The target was the 3D domain-containing protein from Blastocatellia, possibly a single domain of it: MRTKAATTSSAAGSFTATAYCLRGRTAMGHGVRRGIIAADPRVLRLGSTVNLAGSGYTGSYLVSDTGGRIKGRKIDIWVPSCAEAKRFGRRTVQVN

The starting design was a 92-residue minibinder: MLTKEELIELGKELIKKARKIAKELLEKSGKFTKKARIKFAEEVYELQNELNPDIELRLWIQDGKYHVYIEDDETGEVYEVEGEDIDDLIYQ

The predicted pose of the binder on its target:
């Protein structure tokens, strides 16, 4: 049996989530769309896909973006309108 | 406490450094591969955090140009700067 802690302990679990609505492409050059998040690349590898659960945003997300505020166990979820981003506020989500 | 001019200069500095990083990566590998884009985004992340920890800087790409969102944490003031056109070999 391989140890789960070595593979996922820094990545899986609770994250603080916010949302953003910047249009265009991410720092990696991907066109923004639902299913994109910004993350700390030291915690969630750029180009990888993660699963979110909770807060009404359950699903699969591409780690494609960064931001100066997005450090450690924080993510920023792209949403298509700034009104939605404002309503999102700050929530805890589960990442796997 | 930074002035508006200093905040805008931070955003411009990020764009200048991002353009340099992208050009160096393109020159190293001959084309702007997925690996180069990941490295670019990682280096930009470091700059966004290191240039001034009290100022939120966030780089994105729009209409073939780098853009930077600038927010001063203490005042809540927000600015945006826009760079020159990105090299087509990089923007692809």

The target site consisted mostly of loops, including L22 to G29, D40 to R42 and D65 to K71, with Y20 and D76 contributed by strands. The binder faced it mainly with its second helix, its first strand and the loop between them. All structures and effects described here were predicted by computation, and none was measured in an experiment.

## Mutant 1

Substituting Q to H at position 48 and I to K at position 61 made predicted binding much weaker. In the parent sequence, Q48 in helix 2 hydrogen-bonded to target T66, while I61 in strand 1 lay against target R25 and paired with its backbone. The mutant could not be placed reliably, so neither substitution could be singled out.

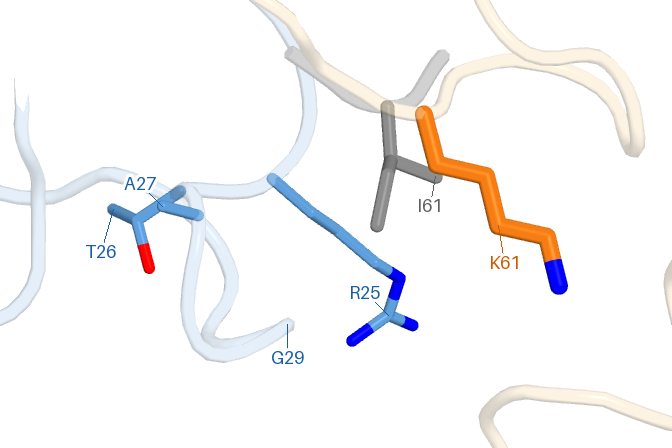
I to K at position 61 near target R25, T26 and A27, with the old side chain gray, the new one orange and target residues blue. Each close-up shows one of several predicted models, with close polar atoms joined by dashes; some don't hold up in repeat predictions, and the text doesn't count them.

## Mutant 2

With L to T at position 7, N to Q at position 49 and I to V at position 55, computed binding went up. Binder N49 had rested against target G68 and K71; the longer glutamine hydrogen-bonded to the G68 backbone. Binder E56 also gained hydrogen bonds to the backbone of target G68 and R69. Positions 7 and 55 made little or no contact, so better backbone recognition was a plausible, though not isolated, cause. This became the parent sequence.

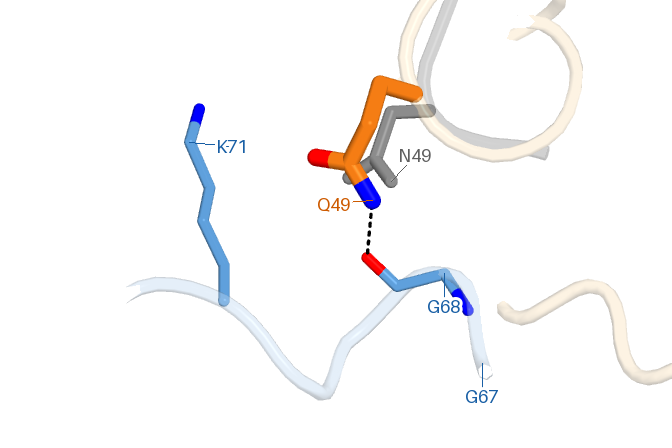
N to Q at position 49, beside target G67, G68 and K71.

## Mutant 3

Y to Q at position 69 left predicted binding essentially unchanged. This strand 2 tyrosine had only grazed target L22, and glutamine made no lasting contact. Gains and losses elsewhere may have balanced out. The parent sequence was kept.

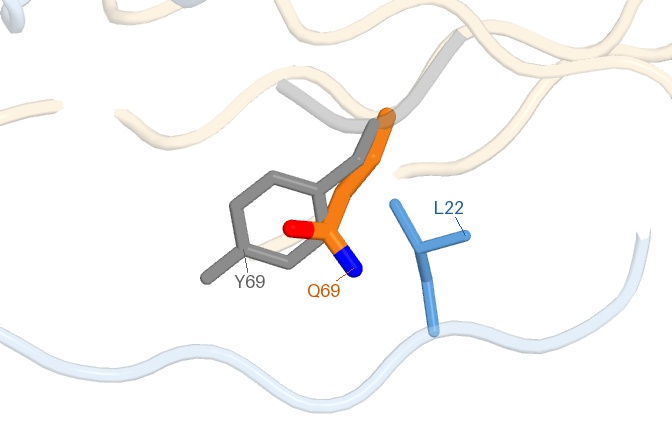
Y to Q at position 69, near target L22.

## Mutant 4

E to D at position 46, together with I to K at position 61, was expected to reduce affinity sharply. Binder D46 formed a salt bridge with target R42, but K61 lost the packing and backbone pairing with target R25, whose hydrogen bond to binder Y91 also disappeared. Lysine beside arginine may have been repulsive, which would fit mutant 1 too. Neither substitution was retained.

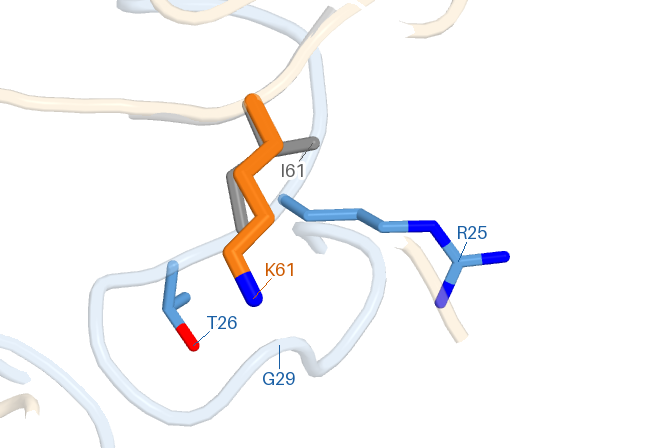
I to K at position 61, near target R25, T26 and G29.

## Mutant 5

After Y to Q at position 45 and W to D at position 60, the modelled interface deteriorated badly. Binder Y45 had packed against target D40, P41 and T66 and hydrogen-bonded to D40 and the I70 backbone. Binder W60 had covered target L22. Removing these aromatic rings probably cost substantial packing, although the mutant gave no dependable pose to inspect. It was discarded.

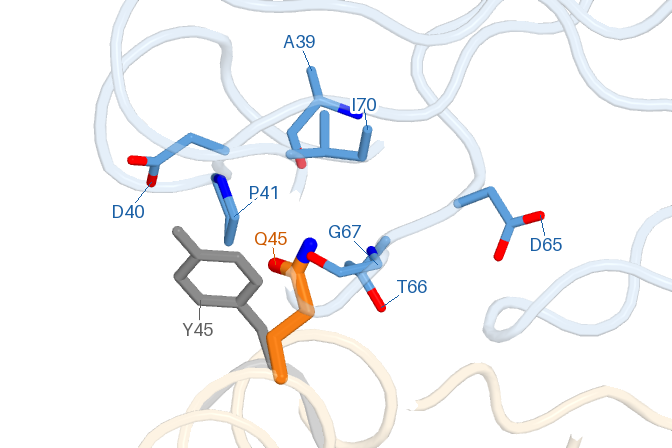
Y to Q at position 45, overlaid on the earlier pose near target D40, P41 and T66.

## Mutant 6

The mutant with R to M at position 58, L to I at position 59 and D to E at position 73 was expected to be a far weaker binder. Binder R58 had formed salt bridges with target D65 and D76, which neutral methionine cannot do. Binder L59 had been peripheral, and D73 had paired with target R69. Losing the arginine was the likeliest cause, but the new binding geometry was unresolved. The parent sequence stayed.

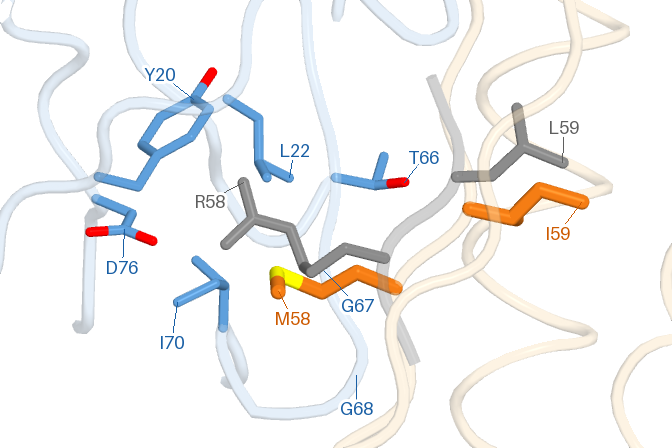
R to M at position 58 and L to I at position 59, overlaid on the earlier pose near target L22, T66 and D76.

## Mutant 7

E to D at position 56 and W to F at position 60 strengthened predicted binding. The shorter D56 still hydrogen-bonded to the backbone of target G68 and R69. Binder F60 stayed against target L22 but gave up tryptophan's hydrogen bond to the target R23 backbone. The contacts did not explain the gain. Both substitutions entered the parent sequence.

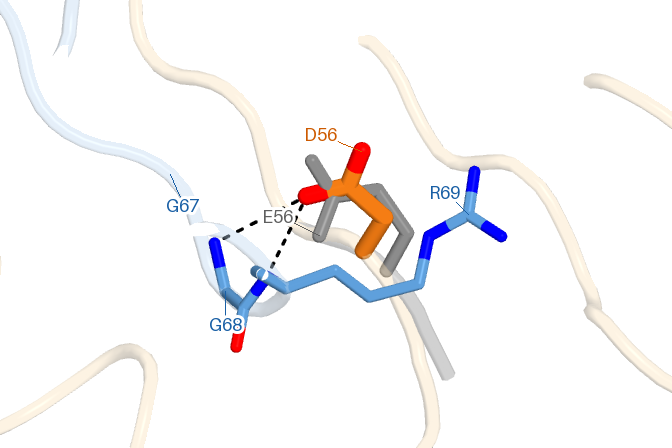
E to D at position 56, beside target G67, G68 and R69.

## Mutant 8

Computed binding went down with Q to W at position 48 and Q to E at position 62. Binder W48 lay against target G67 and G68 but lacked glutamine's hydrogen bond to T66, and binder D56 lost its bond to G68. These losses may have outweighed the new salt bridge from binder E62 to target R23. Neither substitution was kept.

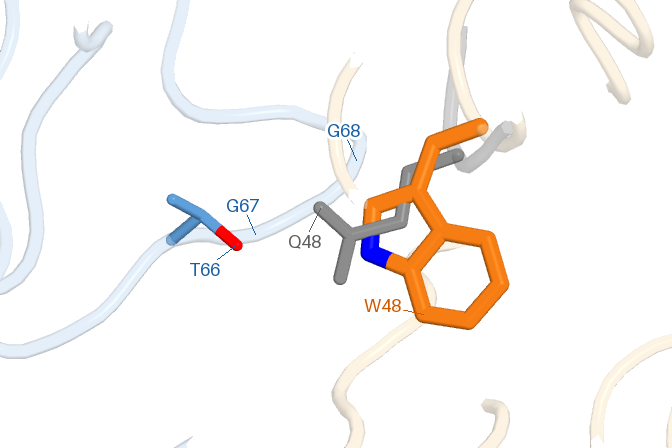
Q to W at position 48, beside target T66, G67 and G68.

## Mutant 9

D to N at position 56 made no appreciable difference to computed binding. Asparagine preserved the hydrogen bonds to the backbone of target G68 and R69, suggesting that this loop position did not need a negative charge. The parent sequence retained aspartate.

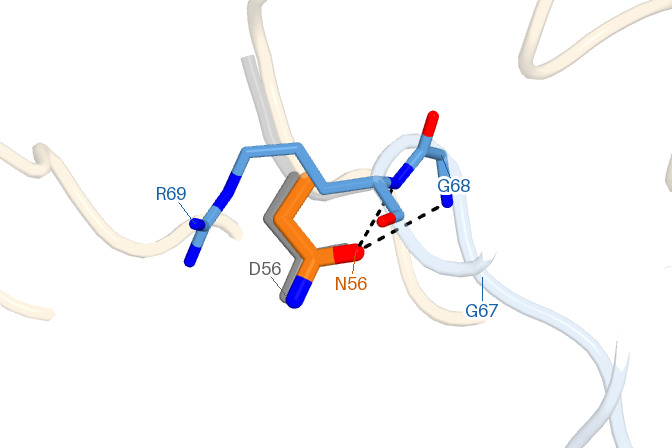
D to N at position 56, beside target G67, G68 and R69.

## Mutant 10

Q to K at position 62 was expected to enhance affinity. Glutamine at this strand 1 position had touched target R23; lysine reached G24 as well, and binder F60 gained packing against target G24 and V32. Since lysine and arginine share a charge, closer packing was a likelier explanation than electrostatics. This became the parent sequence.

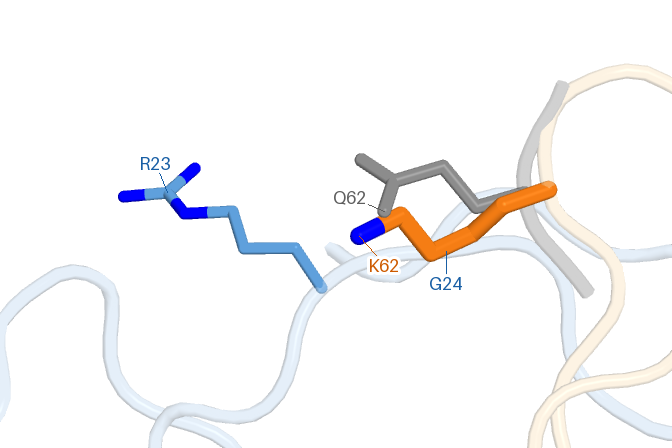
Q to K at position 62, beside target R23 and G24.

## Mutant 11

With K to E at positions 23 and 31 and Y to R at position 69, predicted binding was weaker. The first two positions lay outside the interface, and the new arginine touched target L22 as tyrosine had. However, binder R58 lost its salt bridge to target D65, and binder F40 left target A27. The effect appeared indirect, and the substitutions were dropped.

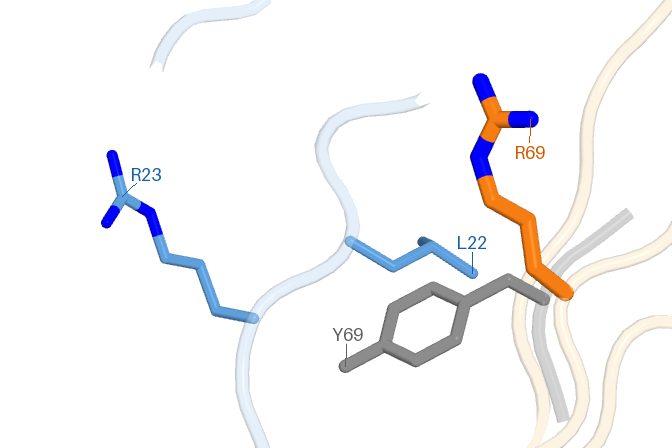
Y to R at position 69, near target L22 and R23.

## Mutant 12

R to P at position 37, Q to H at position 49 and R to L at position 58 sent computed binding steeply down. Binder L58 still touched target L22 but could not pair with D65 or D76, echoing mutant 6. Binder P37 lost the hydrogen bond to the target M28 backbone and may have distorted helix 2. Binder H49 bonded to target K71 instead of G68. Any of these could have contributed, and none was kept.

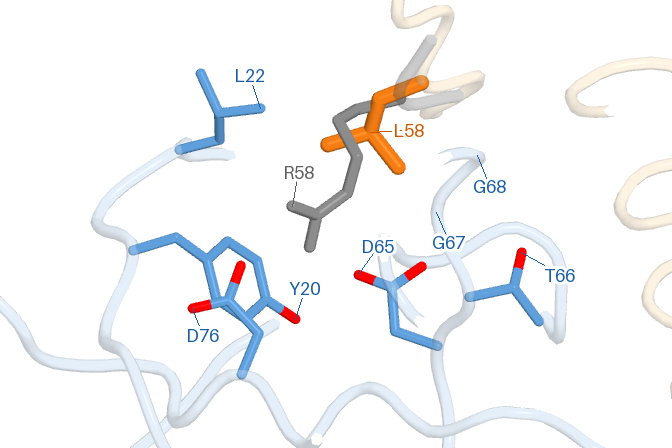
R to L at position 58, near target L22, D65 and D76.

## Mutant 13

Y to Q at position 45, V to Q at position 55 and Y to E at position 91 were expected to reduce affinity greatly. Binder Q45 still reached target P41 and T66 but lost D40, while Q55 had no stable contact. Binder E91 traded packing on target R25 and G29 for a salt bridge to R25. As in mutant 5, glutamine seemed a poor replacement for Y45, though it was never tested alone. The parent sequence stood.

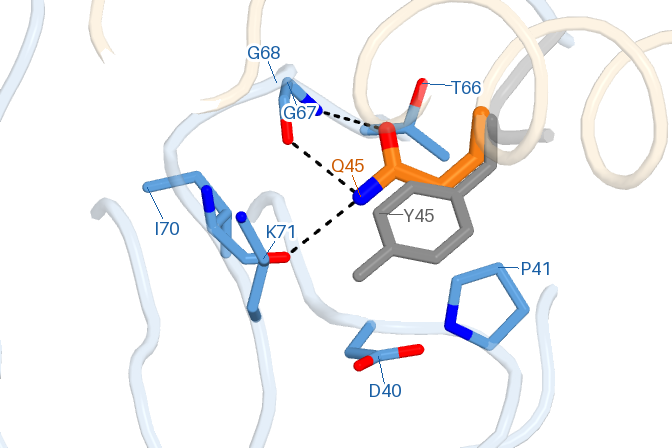
Y to Q at position 45, near target D40, P41 and T66.

## Mutant 14

Predicted binding held roughly steady with T to D at position 33, E to D at position 74 and Y to F at position 91. The first two were loop positions without lasting target contacts. Binder F91 lost tyrosine's hydrogen bond to the target A27 backbone but packed against A27 and G29. The mutant was not adopted.

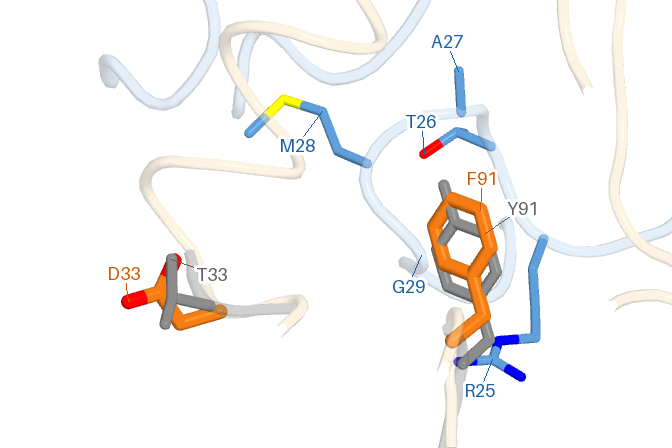
Y to F at position 91 and T to D at position 33, with target R25, A27 and G29.

## Mutant 15

The modelled interface deteriorated markedly with E to M at position 42, Q to S at position 49 and I to D at position 61. Binder M42 added packing on target P41 and L46, and D61 kept its contacts with target R25. The short S49, however, no longer hydrogen-bonded to target G68, and binder Y45 lost its bond to target I70. A looser hold on that loop may have been responsible. The parent sequence was unchanged.

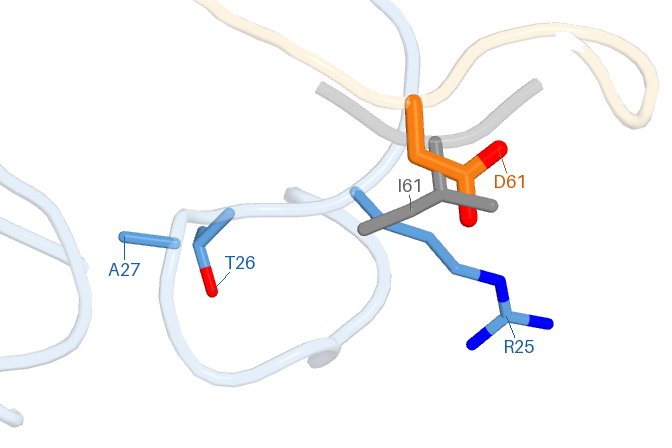
I to D at position 61, beside target R25, T26 and A27.

## Mutant 16

Y to F at position 91 alone left computed binding about level. Binder F91 lost the packing on target R25 and G29 and the hydrogen bond to A27, although its backbone bonded to R25. As in mutant 14, the hydroxyl appeared dispensable. Tyrosine was retained.

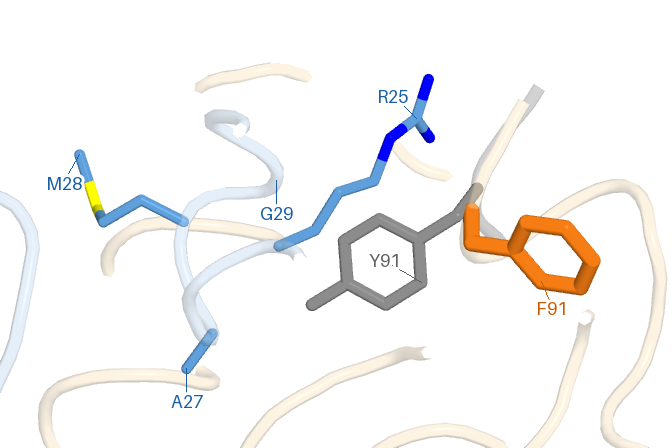
Y to F at position 91, near target R25, A27 and G29.

## The final design

Mutant 10 was the best overall, with a confidently modelled interface and much stronger predicted binding than the start. It carried T7, Q49, V55, D56, F60 and K62.

Final sequence: MLTKEETIELGKELIKKARKIAKELLEKSGKFTKKARIKFAEEVYELQQELNPDVDLRLFIKDGKYHVYIEDDETGEVYEVEGEDIDDLIYQ

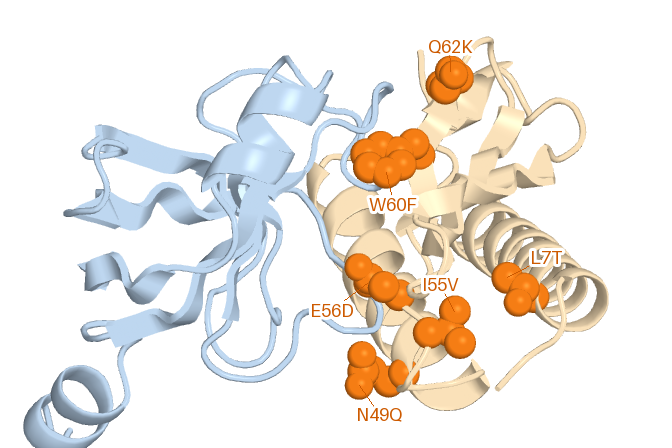
The final complex, with the target pale blue, the binder pale orange and side chains that differ from the start as orange spheres.

The predictions favored an arginine at binder position 58 to pair with target D65 and D76, and a tyrosine at 45 to cover target P41 and bond to D40. They also favored glutamines at 48 and 49 and a small hydrogen-bonding residue at 56, which together held the target's T66 to R69 loop. Along strand 1, the preferred binder residues were F60 against target L22 and V32, I61 against target R25, and K62 against target R23 and G24. Binder position 91 accepted either tyrosine or phenylalanine.

The models argued against removing the charge at 58, replacing the rings at 45 or 60 with smaller polar groups, or charging position 61, although that evidence came from combined substitutions. New salt bridges to the target's loop arginines did not rescue predicted binding when packing or backbone hydrogen bonds were lost.